A tyrosine at the end of a helix stands out on this site of a bacterial PIN domain-containing protein, where its aromatic ring meets several side chains of a 75-residue minibinder.

Target sequence: MKCFFDTSSLVKRYIQEPGSAEVDDIFVSSDSLYVSSITQIELSSAIARRLFEKSIAEKAYANALKAFRSELKYFNVVSFNQQIEKYAISIIEKHGMKTLDAIQLSSTIESNADQFVTSDKRLFTIAAKATGLNCLFI

Starting binder: DRRRRRRRARAFMTPAIRFLRANQNDDDDDDDDADEVLEILEELSSFDLDDPAAFFKFIISVEEKLKRLKKKKKK

The predicted pose of the binder on its target:
Amino acid sequence: MKCFFDTSSLVKRYIQEPGSAEVDDIFVSSDSLYVSSITQIELSSAIARRLFEKSIAEKAYANALKAFRSELKYFNVVSFNQQIEKYAISIIEKHGMKTLDAIQLSSTIESNADQFVTSDKRLFTIAAKATGLNCLFI
Amino acid sequence: DRRRRRRRARAFMTPAIRFLRANQNDDDDDDDDADEVLEILEELSSFDLDDPAAFFKFIISVEEKLKRLKKKKKK
Repeated sequence: MKCFFDTSSLVKRYIQEPGSAEVDDIFVSSDSLYVSSITQIELSSAIARRLFEKSIAEKAYANALKAFRSELKYFNVVSFNQQIEKYAISIIEKHGMKTLDAIQLSSTIESNADQFVTSDKRLFTIAAKATGLNCLFI
Repeated sequence: DRRRRRRRARAFMTPAIRFLRANQNDDDDDDDDADEVLEILEELSSFDLDDPAAFFKFIISVEEKLKRLKKKKKK
């Protein structure tokens, strides 16, 4: 199975939160893992928010980013391109989705992944309706 | 075989990443242990997956290191 992780679900790999065990299980069992080329920036932002909210310590912030960099060679990175831009604009026009969420979803479509994994309930609801993708909410 | 080794590497990185997550709270007493785990992850990320004998030898040494770290930090 080819699994695409949006940033909200991927953060659970590196920061202990509800759903971390489920993310680990998918990492171990999947044939291929996919992320967007924007994910490195988005993940840095998501983990930094947890530091500023004081949900994690400074050391945990640094450790999480280092762990992600170490795993990066094992991901299939979907590069932003004109087809993804076209998909994203269409989705935004129809559903009013945030730009980065639209890029994540459009990258999933472009990658031909079997499953879209998200922890963002609004994104999950829109993706399931709008695209017919097999979506997993964690 | 290359796909199998990639999946095995992900499975092997999982205990190391779980160790780092378990220490994410304001308890920094295990800084040296976390640095050792990070070094293991960096070695895995740079390892030549096309050399199976070296890969298996490396994985065994990593398992031994992780077992020692688990003993020091009771669950």

That tyrosine is the target's Y74. The binder's first helix runs from there toward the target's R13, Y14 and D24, while its second lies along the target helix spanning K59 to Y74. Each step makes one replacement in the working design, the best so far. All structures and binding effects here are computed, not measured.

## Step 1: N23D

Which way does N23D shift predicted affinity?

Result: Sharply downward. The binder's N23, ending the first helix, has no lasting target contact, yet with aspartate the complex cannot be reliably modelled. Contacts do not explain this, though added negative charge just before the binder's long aspartate run may be unsettling.

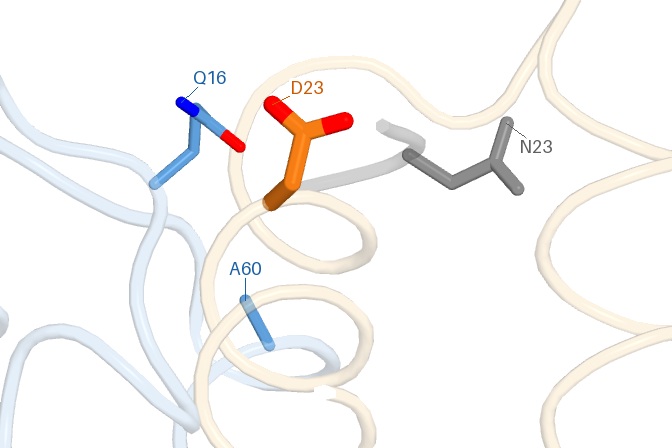
N23D laid onto the earlier pose near target Q16 and A60, with the old side chain gray, the new one orange and target residues blue. These views use one predicted model apiece and draw its polar contacts as dashes; the description keeps to bonds found in a majority of the models.

## Step 2: R7Q

What is the verdict on R7Q?

Result: Neutral, as predicted. In the first helix, the binder's R7 forms a salt bridge with target D31. Glutamine instead hydrogen-bonds to the backbone of target S30, while binder R3 comes to rest against target D31. The salt bridge appears replaceable.

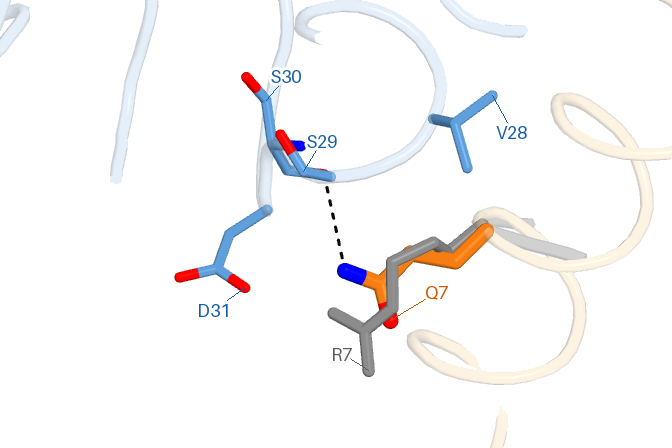
R7Q beside target V28, S29, S30 and D31.

## Step 3: E42D

Does E42D enhance affinity, reduce it or leave it alone?

Result: The prediction is affinity-neutral. The binder's E42, in the second helix, only grazes target S70. The shorter aspartate does the same and keeps the charge.

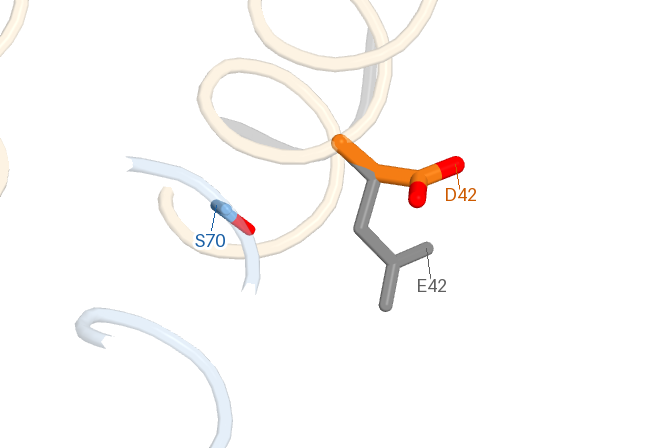
E42D beside target S70.

## Step 4: D31E

In which direction does D31E move affinity?

Result: Neither; affinity is expected to hold. The binder's D31 rests against target K59 from the second helix. Glutamate makes only glancing contact, and binder R21 loses its hydrogen bond to the target's K12 backbone. Both losses seem affordable.

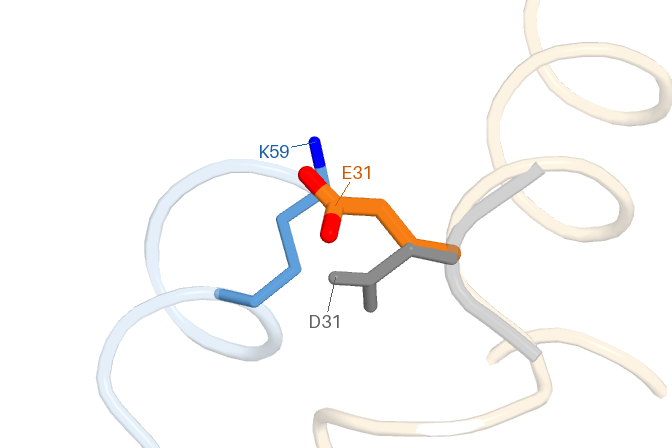
D31E beside target K59.

## Step 5: L20F

How should we judge L20F?

Result: Detrimental to predicted binding. Leucine and phenylalanine both lean on target N63 from the first helix. With the ring, binder L44 gains a backbone hydrogen bond to target K73, but binder D35 loses its salt bridge to target K59. The extra bulk may nudge the neighbouring helix.

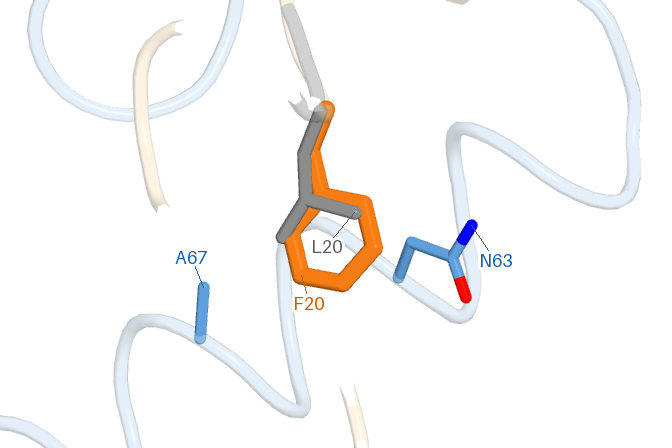
L20F beside target N63 and A67.

## Step 6: D28L

Is D28L affinity-enhancing, affinity-reducing or affinity-neutral?

Result: Affinity-neutral in the model. Neither side chain holds a contact with the target from this binder loop, so a greasy group presumably has nothing to bury against. Binder R21 again lets go of the target's K12 backbone without evident cost.

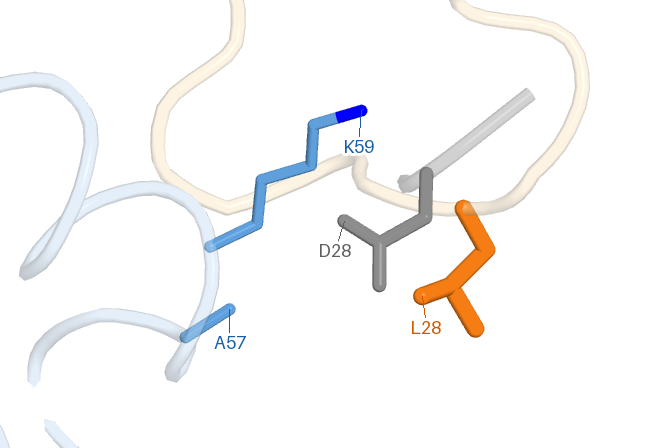
D28L near target A57 and K59.

## Step 7: L49K

Does L49K send affinity up or down?

Result: Neither; predicted affinity stays about level. The binder's loop residue L49 lies against target Y74, whereas lysine finds no stable partner. Binder R6 also loses its hydrogen bonds to the backbone of target K73 and Y74, suggesting that this edge is forgiving. The starting binder remains the working design.

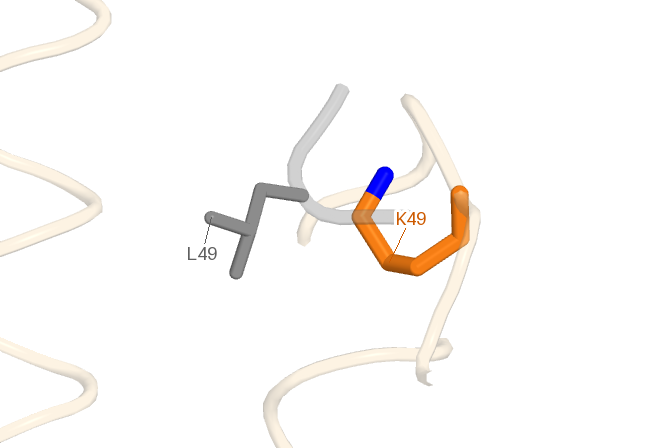
L49K, with the old binder laid onto the new pose and no target residue close enough to draw.

## Step 8: R10K

What do we make of R10K?

Result: Predicted to be beneficial, and it enters the working design. From the first helix, the binder's R10 hydrogen-bonds to the backbone of target F27 and S30 and touches target L33 and Y74. Lysine keeps those bonds, adds one to the target's V28 backbone, and lies against target F27, V28 and Y74. Its compact ammonium group probably suits this cluster of carbonyls better than arginine's broad, flat tip.

Elsewhere, binder S45 gains a hydrogen bond to the target's S70 backbone, while binder R6, A11 and M13 loosen their hold on target K73, V28 and S70, respectively.

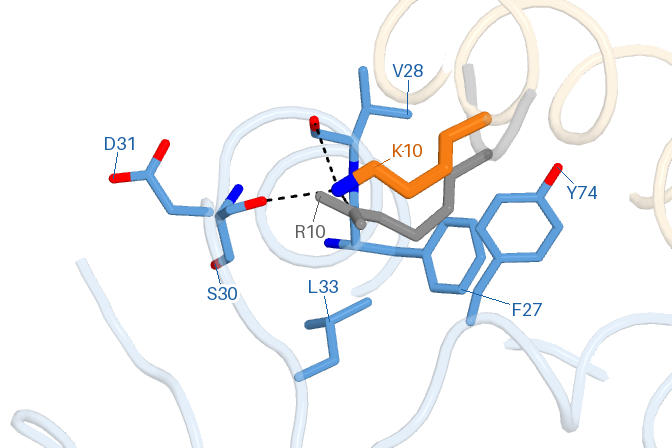
R10K among target F27, V28, S30, D31, L33 and Y74.

## Step 9: L41K

Into which category does L41K fall?

Result: Strongly affinity-reducing, by prediction. The binder's L41 sits against target A67 from the second helix. With lysine, no dependable binding arrangement emerges, plausibly because a charge is costly to bury against a small nonpolar side chain.

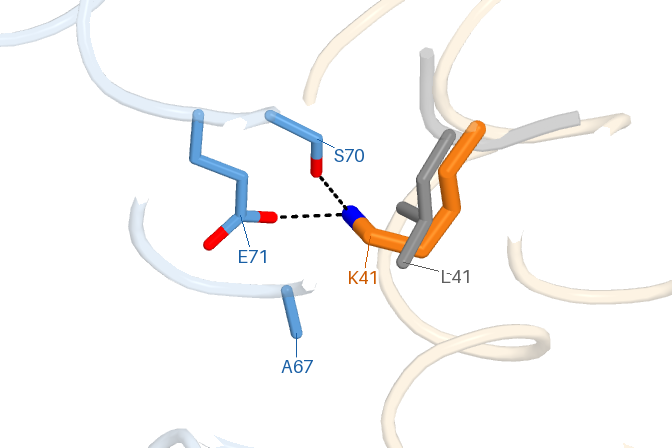
L41K beside target A67, S70 and E71.

## Step 10: R21H

Where does R21H take affinity?

Result: Downward; the model expects weaker binding. From the first helix, the binder's R21 hydrogen-bonds to target Q16 and the backbone of target K12 and R13, and forms a salt bridge with target D24. Histidine still nestles against target Y14, I15 and Q16, but trades that network for a bond to the Y14 backbone. It likely lacks the necessary reach and charge.

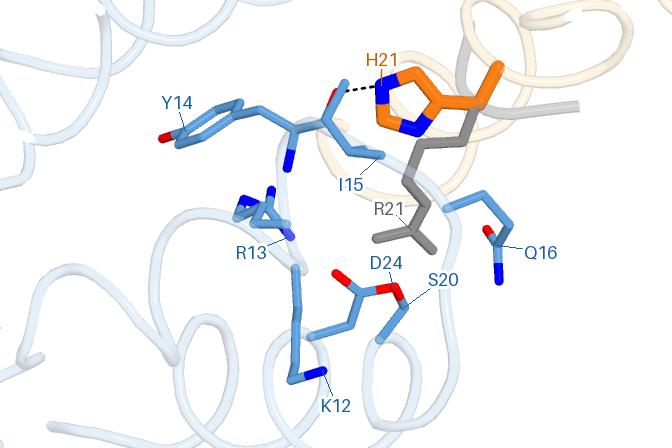
R21H among target K12, R13, Y14, I15, Q16 and D24.

## Step 11: F47M

What is the verdict on F47M?

Result: Computed as neutral. The binder's loop residue F47 hydrogen-bonds to target K73 through its backbone. With methionine the contact lapses, so neither that bond nor the ring seems essential.

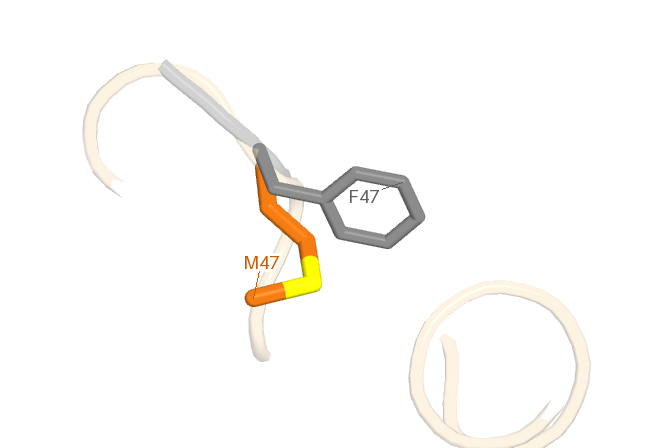
F47M, with no target residue close enough to draw.

## Step 12: A11G

How would you classify A11G?

Result: Predicted to reduce affinity greatly. The binder's A11 merely brushes target V28, yet glycine leaves the binder's placement uncertain. So faint a contact hardly explains this; more likely, glycine's flexibility weakens the first helix.

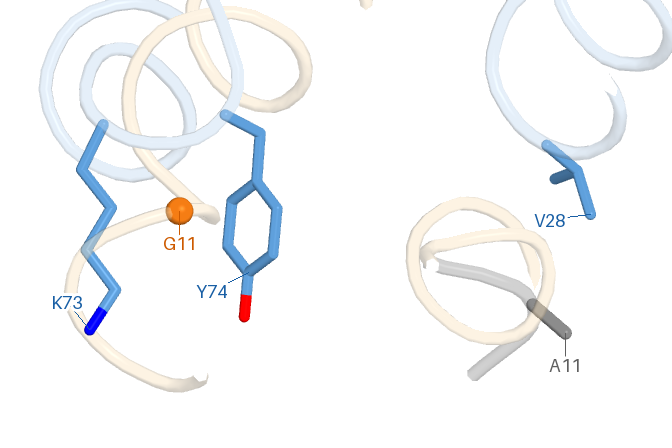
A11G laid onto the earlier pose, near target V28, K73 and Y74.

## Step 13: I17S

Which way does I17S push affinity?

Result: Steeply downward in the prediction. The binder's I17, in the first helix, fits against target R13, Y14 and E71. Serine yields no trustworthy model of the complex. A small polar group probably cannot cover the ring and side-chain stems that isoleucine does.

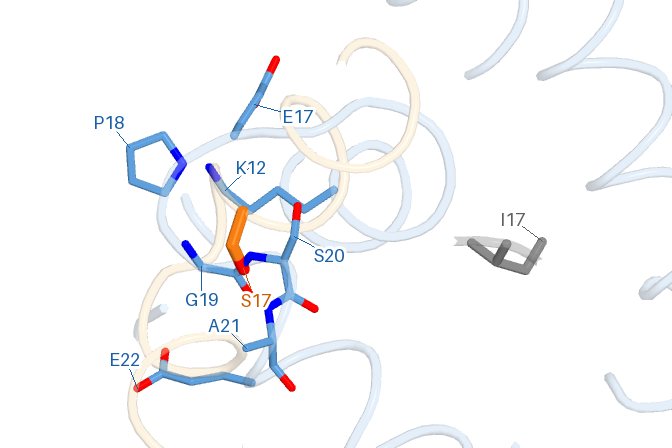
I17S laid onto the earlier pose, with target K12, E17, P18, G19, S20, A21 and E22 drawn.

## Step 14: M13Q

How does M13Q fare?

Result: Highly detrimental to modelled binding. From the first helix, the binder's M13 presses against target E71 and Y74. Glutamine is similar in length, but the docking becomes unreliable, suggesting that this spot needs nonpolar character as well as reach.

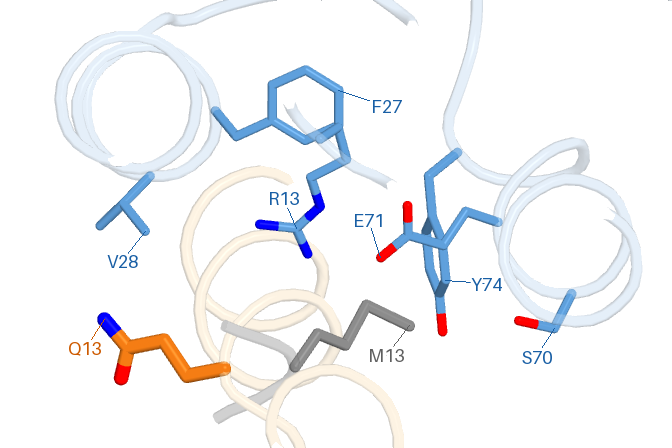
M13Q among target R13, F27, V28, S70, E71 and Y74.

## Step 15: P15R

Is P15R enhancing, reducing or neutral for affinity?

Result: Strongly enhancing, as computed, and it joins R10K in the working design. Neither proline nor arginine keeps contact with the target here, so the benefit is probably indirect. Proline lacks the backbone hydrogen that a helix needs, and replacing it may steady the binder's first helix.

Binder L41 now also reaches target S70 and E71, while binder R6, L44 and S45 give up hydrogen bonds around target K73 and Y74.

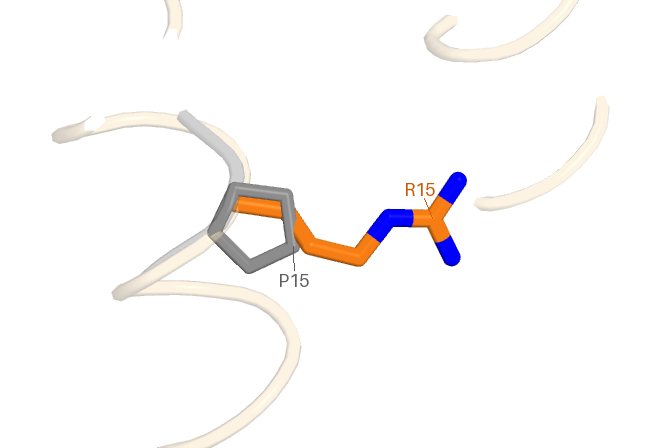
P15R, with no target residue near enough to draw.

## Step 16: R7Y

In which direction does R7Y shift affinity?

Result: Neither; little change is predicted. The binder's R7 now only skims target V28 and S29. Tyrosine settles against V28, and binder E42 gains a salt bridge with target K73, but added contacts do not guarantee an advantage. Arginine stays.

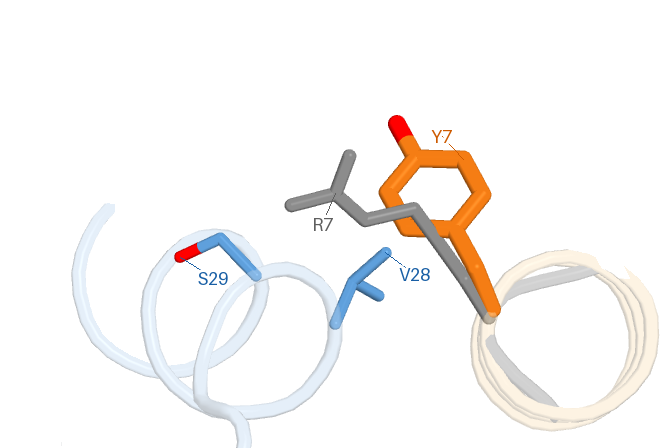
R7Y beside target V28 and S29.

## Step 17: E42S

How should we judge E42S?

Result: Neutral in the prediction. The binder's E42 now touches and hydrogen-bonds to target S70, which serine scarcely reaches. As with aspartate earlier, shortening this side chain seems to cost little. Glutamate stays.

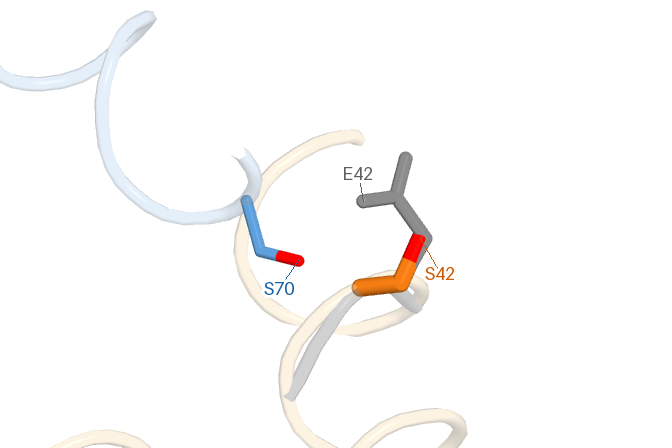
E42S beside target S70.

## What the target wants

The best design carries R10K and P15R. Its modelled interface is confident, and its predicted binding is far better than the starting binder's.

Final binder: DRRRRRRRAKAFMTRAIRFLRANQNDDDDDDDDADEVLEILEELSSFDLDDPAAFFKFIISVEEKLKRLKKKKKK

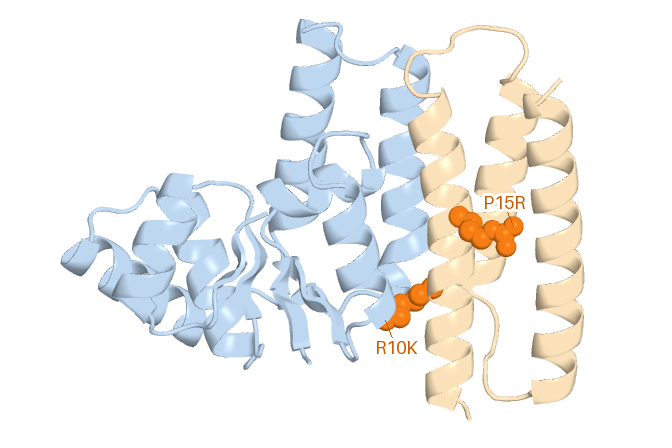
The final complex, with the target pale blue, the binder pale orange and the side chains changed from the start as orange spheres.

The predictions favor a nonpolar centre: binder M13 against target F27, E71 and Y74, binder I17 against target R13, Y14 and E71, and binder L41 against target A67, S70 and E71. The polar or charged replacement tried at each fares very poorly. At binder position 20, leucine is preferred to phenylalanine.

On either side, they favor well-fitted positive groups: binder K10 at the backbone carbonyls of target F27, V28 and S30, and binder R21 reaching target D24 and the backbone around K12 and R13. Binder positions 7, 28, 31, 42, 47 and 49 tolerate the replacements tried, without predicted gain.

Finally, the predictions favor what is probably a steadier first helix, even at positions with little or no target contact. In the binder, avoid glycine at 11 and proline at 15, and keep asparagine rather than aspartate at 23.